Side-chain choices for a minibinder against an actinomycete flavoprotein

The target is a flavoprotein from Actinomycetes, possibly a single domain of it. Its site is a patch of helices and an adjoining loop, with small hydrophobic side chains and accessible backbone.

Target sequence: MPVLYLIACGAPPAAELLSHPEAVPGLQADGWTVCVLCSPNGERFLDTAAVSIATGYPVRVEQRLPGEPDVLPSPDAILVAPATFNTLNKWALGISDTLVLGILNENLGAGLPIAATIWAKDELQKHPAFDAHAQLLFESGVRFIQPDEDVQQFPWRQLRLAMAELLPG

Starting 84-residue minibinder: SEEEFLERLKFIIENILKYLDRNGSLNESIKKALESRLEKASEHFEDYKELIEELKEFIKDESGDYETRRKKLIDILEILEEAQ

Predicted starting complex, target first:
Amino acid sequence: MPVLYLIACGAPPAAELLSHPEAVPGLQADGWTVCVLCSPNGERFLDTAAVSIATGYPVRVEQRLPGEPDVLPSPDAILVAPATFNTLNKWALGISDTLVLGILNENLGAGLPIAATIWAKDELQKHPAFDAHAQLLFESGVRFIQPDEDVQQFPWRQLRLAMAELLPG
Amino acid sequence: SEEEFLERLKFIIENILKYLDRNGSLNESIKKALESRLEKASEHFEDYKELIEELKEFIKDESGDYETRRKKLIDILEILEEAQ
Repeated sequence: MPVLYLIACGAPPAAELLSHPEAVPGLQADGWTVCVLCSPNGERFLDTAAVSIATGYPVRVEQRLPGEPDVLPSPDAILVAPATFNTLNKWALGISDTLVLGILNENLGAGLPIAATIWAKDELQKHPAFDAHAQLLFESGVRFIQPDEDVQQFPWRQLRLAMAELLPG
Repeated sequence: SEEEFLERLKFIIENILKYLDRNGSLNESIKKALESRLEKASEHFEDYKELIEELKEFIKDESGDYETRRKKLIDILEILEEAQ
């Protein structure tokens, strides 16, 4: 079964990973093996024990210590849902100071599909870095799936449908 | 593979036991996501269909005392260990 890395950063939609029917439940129903990883700030939004039960894999937050085995299978695709303004900026600058940023930077432009939804306050979306960094990542192959203007709901269904396009058959 | 499936199912049951020991029950979010996973597994691993259905019924039915429910999970885990 194809492996999806679902990376959750520190924004309120991260708390919906298990509860929203189009998030983890929908992705698994479509045939993904889902492995959840999160930024340090994203961890605060998750019941990592509950997520581990639902996916069958431990939730990864910390970089591995030297000599530690990799407990996750290799990904066939990556979904960042949600990505924060902080994650967007660090990723675009090549900063790799967390596990999830390291994974994102190592896989950028390597042919692996990466999709992301940026979830940031309106004020941060107006910051000049937002469009500049989103454009840079887009030009590097990242697919951005964003909510329609004026919609205050995280686009889990659109994300699920976009990821399903990558599945065979 | 069958070996990967059994390893994942063992991991899941072990973590359900820990979660129940800590929290007393599964929340609805766990149940929904886990049911979706088990339904897919039942389609691919016919030889384990009965065991998967037993686990699905355990997840749905939280009636009964804690010791009886814990024993049921341990019995399932022992079957999985013997299958390896």

Binder helix 1 runs along the target from Asp47 to Pro58, while helix 2 also reaches target Leu18, Ser19 and Gln28. Nothing has been assayed, so all structures and binding effects are model predictions. Substitutions are always in the binder, and each variant is compared with the parent sequence, meaning the best design so far.

F11W with A33F and L34M gives what is predicted to be a far worse binder. In the parent, Phe11 lies against target Ser52 and the Gly56 to Pro58 loop, Ala33 meets target Gln28 and Ala54, and Leu34 grazes target Ile53. The variant has no reliable pose. Larger rings may crowd the interface, but the three effects cannot be separated.

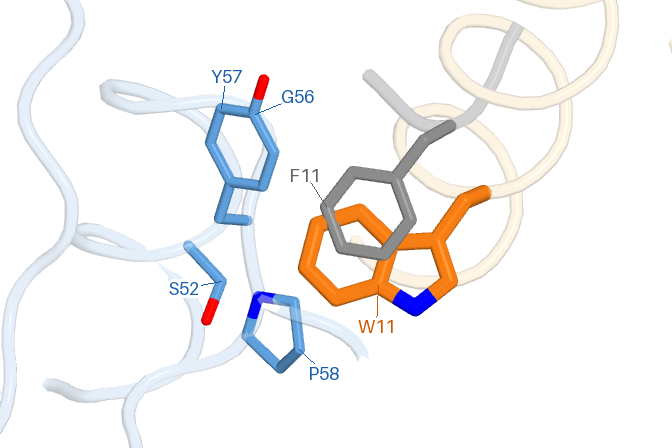
F11W beside target Ser52 and Gly56 to Pro58, with the old side chain gray, the new one orange and target residues blue. Throughout, dashed lines are the polar contacts of just the one model drawn; some don't hold up in repeat predictions, and the text doesn't count them.

After A41N, the binder is expected to hold on about as tightly as the parent sequence, which is retained. Neither side chain at this helix 2 position keeps contact with the target.

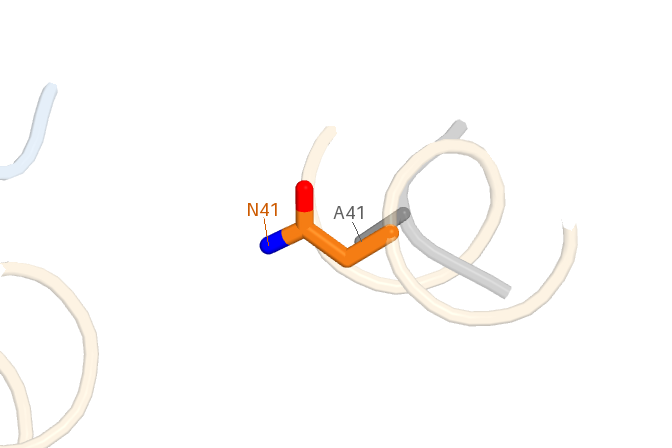
A41N, with no target residue close enough to draw.

I30M with I79K is a predicted affinity-enhancing change, and both carry forward. Met30 on helix 2 covers target Ala50 and Ile53 as isoleucine does, while position 79 on helix 4 has no steady contact either way. Flexible, unbranched methionine may fit this hydrophobic patch better, though neither substitution is tested alone.

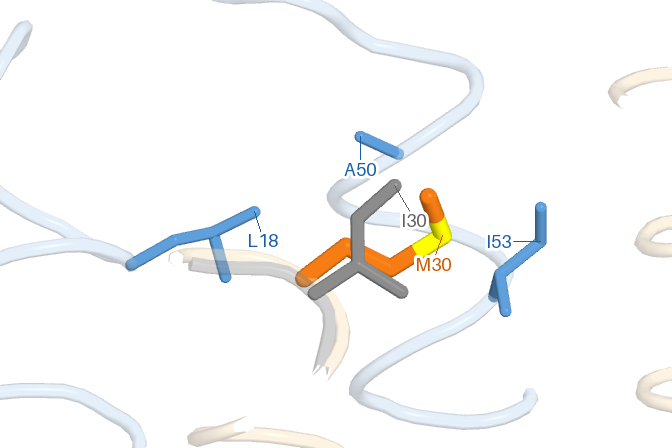
I30M beside target Leu18, Ala50 and Ile53.

The binder with F5M is predicted to outbind the parent sequence and replaces it. Neither residue at this helix 1 position steadily touches the target. Binder Arg37 gains packing against target Gln28, but the contacts do not explain how.

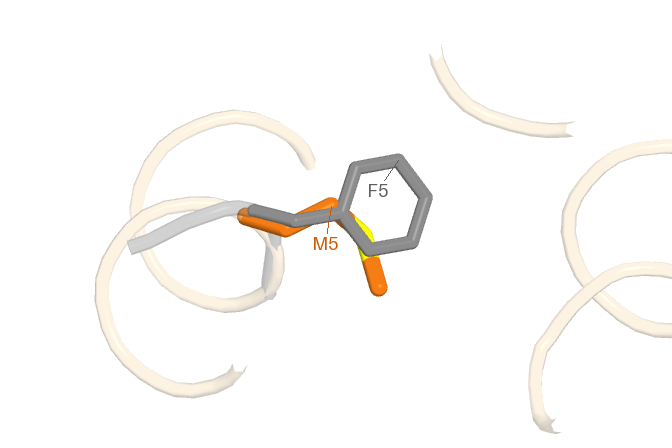
F5M, with no target residue in drawing range.

For this binder, I12L with N15E greatly hinders modelled binding. The parent's Ile12 rests on target Gly56 and its Asn15 on target Ile53, whereas the variant cannot be placed confidently. Altered branching or a new charge beside a hydrophobic residue could be responsible.

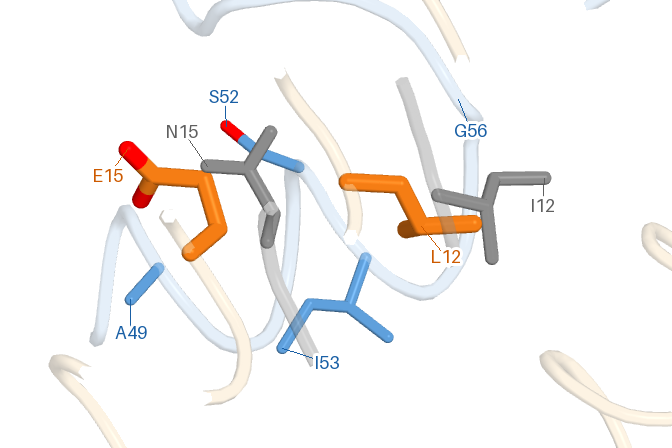
N15E and I12L near target Ala49, Ser52, Ile53 and Gly56.

Where I12L is made alone, predicted affinity falls steeply. Leu12 leaves target Gly56 and only brushes target Ile53. The pose shifts: binder Arg8 loses its hydrogen bond to the target's Gly56 backbone and its contact with Tyr57, while binder Arg22 picks up target Leu46 and Asp47. Isoleucine's branch near the backbone probably seats helix 1 against the loop. This substitution could account for the previous result without N15E.

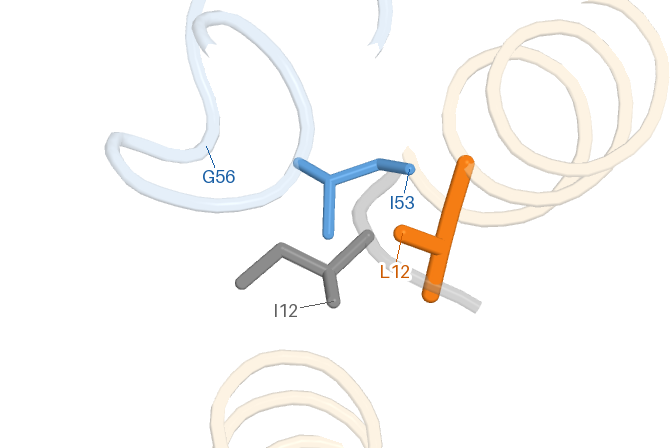
I12L beside target Ile53 and Gly56.

I16K, L34M and K40M together make a much poorer binder in the prediction, with no dependable pose. In the parent, Ile16 and Leu34 both meet target Ile53, and Lys40 reaches target Met1 and Ala29. Burying a lysine charge against that isoleucine is one plausible cost.

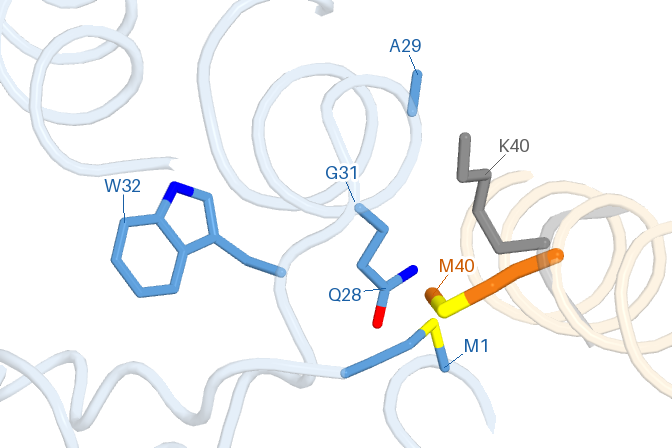
K40M laid onto the parent's pose, near target Met1, Gln28 and Ala29.

After I16T, M30D and L34M, the binder is expected to hold on far more loosely. All three parent residues gather around target Ile53, and no convincing complex remains. Threonine offers less nonpolar surface and aspartate is costly to strip of water, so the hydrophobic cluster likely suffers.

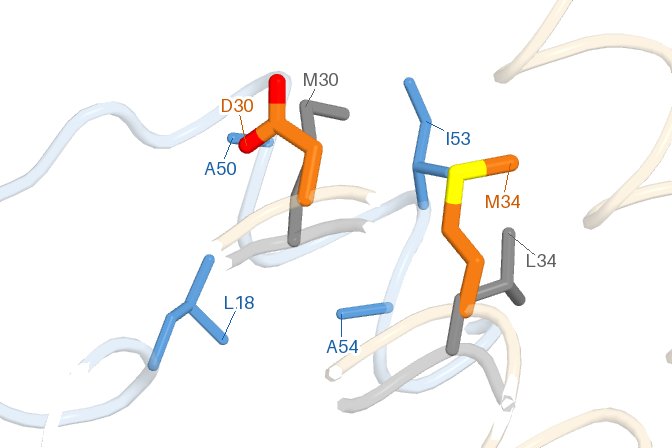
M30D and L34M laid onto the parent's pose, near target Ala50, Ile53 and Ala54.

The R8Q, L34D and R37K variant is computed to be strongly affinity-reducing. The parent's Arg8 and Arg37 hydrogen bond to the target backbone at Gly56 and Thr55, respectively, and its Leu34 covers target Ile53 and Ala54. Shorter donors may miss those bonds, and aspartate suits a nonpolar patch poorly, but the new pose is too uncertain to tell.

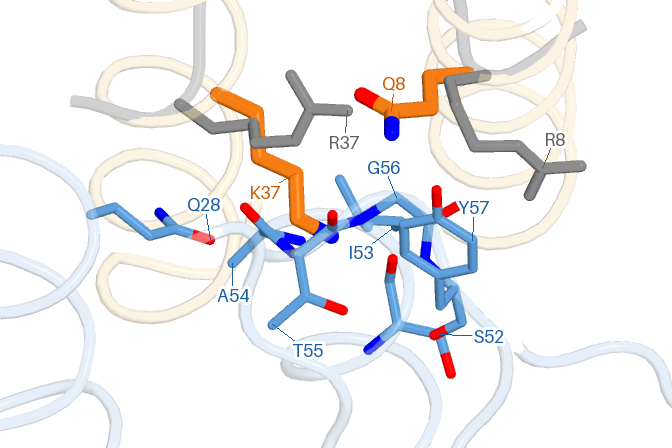
R37K and R8Q laid onto the parent's pose, near target Gln28, Thr55, Gly56 and Tyr57.

The binder with S36N is predicted to underperform the parent sequence. Ser36 on helix 2 sits against target Pro25 and hydrogen bonds to its backbone and to target Gln28. Asparagine keeps only the backbone bond, and binder Ala33 and Arg37 also lose contacts with that glutamine. The longer polar group seems to disturb the local fit.

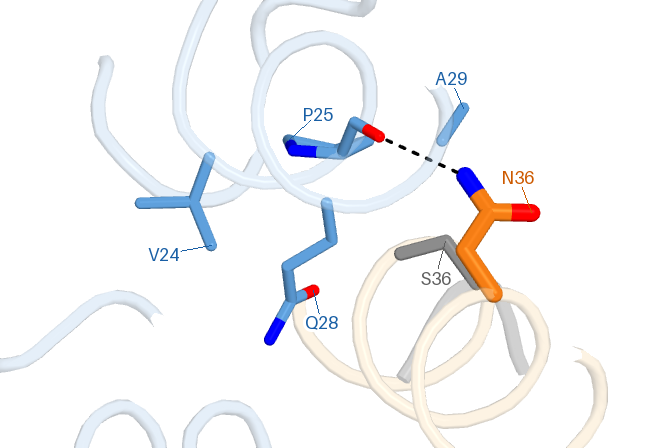
S36N beside target Pro25, Gln28 and Ala29.

M30W severely hinders this binder's predicted binding. Tryptophan keeps methionine's contacts with target Ala50 and Ile53 and adds Ala54. However, binder Tyr19 loses its hydrogen bond to target Asp47 and its contact with Ala49, and binder Ser29 leaves target Leu18. The bulky ring may wedge its neighbours away.

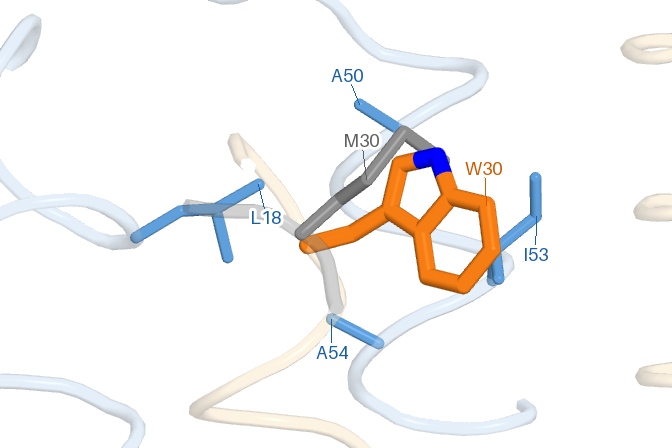
M30W beside target Leu18, Ala50, Ile53 and Ala54.

Where I12F, K40Y and H44D are made, computed affinity drops sharply and the placement becomes unreliable. The parent's Lys40 and His44 on helix 2 both touch target Met1. Given the leucine result, a ring replacing binder Ile12 against target Gly56 is a reasonable suspect, although it is not isolated.

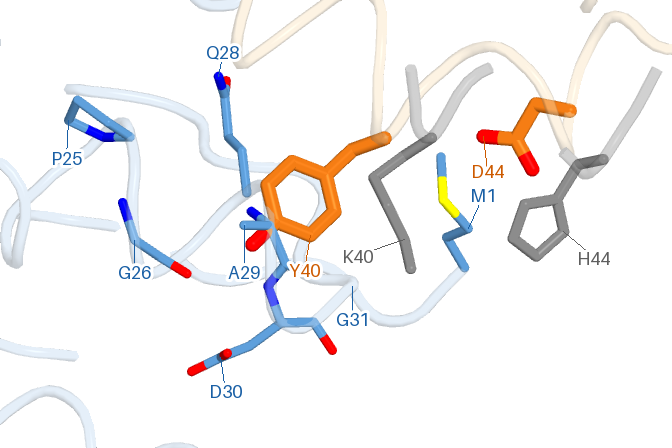
K40Y and H44D laid onto the parent's pose, near target Met1, Ala29 and Asp30.

F11V with A33V is modelled as a far weaker binder, without a trustworthy pose. Valine probably cannot span the target loop as Phe11 does. Binder Ala33 lies against target Pro25 and bonds through its backbone to target Gln28, so added branching there might obstruct a close approach.

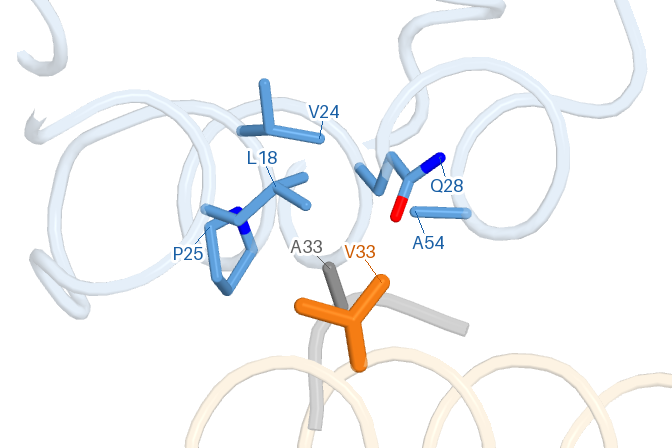
A33V among target Val24, Pro25, Gln28 and Ala54.

After I16K, S29Q and M30F, the predicted grip is much looser than the parent's. Small binder Ser29 normally fits against target Leu18 and Ser19, while binder Ile16 and Met30 share target Ile53. No clear pose emerges, perhaps because charge and bulk arrive in an already snug region.

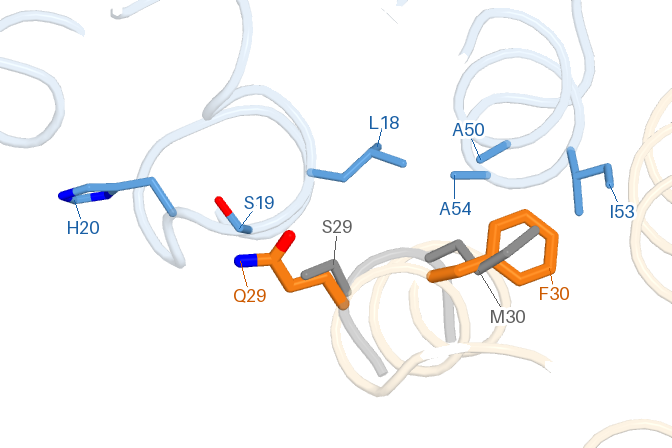
M30F and S29Q laid onto the parent's pose, near target Leu18, Ser19, Ala50 and Ile53.

N15D with M30L and D47G is predicted to reduce affinity greatly, leaving the pose unresolved. The parent's Asn15 and Met30 both touch target Ile53, where charge or a different shape may fit badly. The binder's own Asp47 has no steady target contact, though glycine could loosen helix 3.

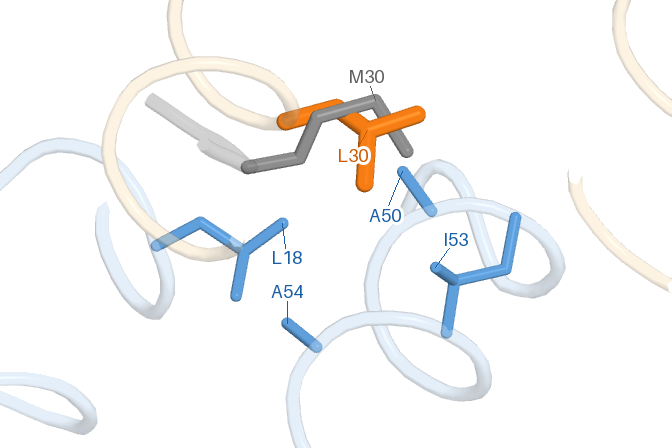
M30L beside target Leu18, Ala50, Ile53 and Ala54.

The binder with Y19E and S29G is expected to fall far short of the parent sequence and has no credible pose. Tyr19 on helix 1 hydrogen bonds to target Asp47 and covers target Ala49, Ala50 and Ile53. Glutamate gives up the ring and may repel that aspartate, while glycine removes the side chain facing target Leu18 and Ser19.

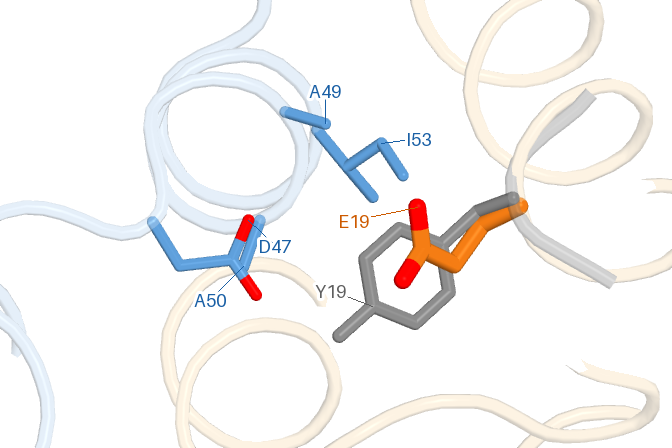
Y19E laid onto the parent's pose, near target Asp47, Ala49, Ala50 and Ile53.

For this binder, S36V with R37N and F45Y helps predicted binding, and all three are kept. Val36 trades serine's hydrogen bonds for packing against target Gln28 and Ala29. Asn37 retains arginine's contact with target Gln28 and its bond to the Thr55 backbone, and adds a bond to the target's Ala54 backbone. Binder loop position 45 has no steady contact before or after. The compact helix 2 pair plausibly fits better, but no single substitution can be credited.

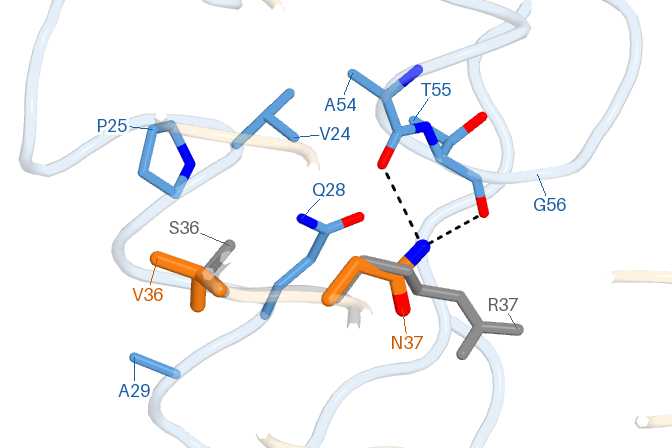
R37N and S36V near target Gln28, Ala29, Ala54 and Thr55.

The best design overall carries F5M, I30M, S36V, R37N, F45Y and I79K. It is predicted to bind far better than the start, with a confidently modelled interface.

Final sequence: SEEEMLERLKFIIENILKYLDRNGSLNESMKKALEVNLEKASEHYEDYKELIEELKEFIKDESGDYETRRKKLIDILEKLEEAQ

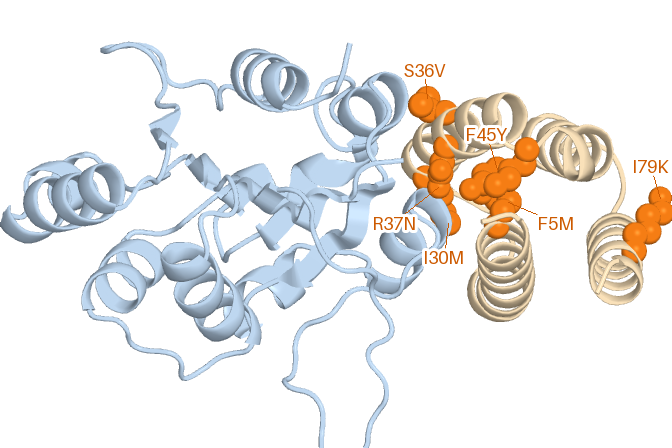
The final complex, with the target pale blue, the binder pale orange and side chains that differ from the start as orange spheres.

The predictions favor a mostly nonpolar collar around target Ile53, built from binder Asn15, Ile16, Tyr19, Met30 and Leu34, with the tyrosine also bonding to target Asp47. At the target's Gly56 loop, they favor a long hydrogen-bond donor at binder position 8, phenylalanine at 11 and isoleucine at 12. On helix 2, the preferred design has small residues at 29 and 33, compact valine at 36 and an amide at 37 that reaches the target backbone.

The clearest things to avoid, each tested alone, are leucine at 12, tryptophan at 30 and, less severely, asparagine at 36. New charges around target Ile53 are also disfavored, although that evidence comes only from combined substitutions.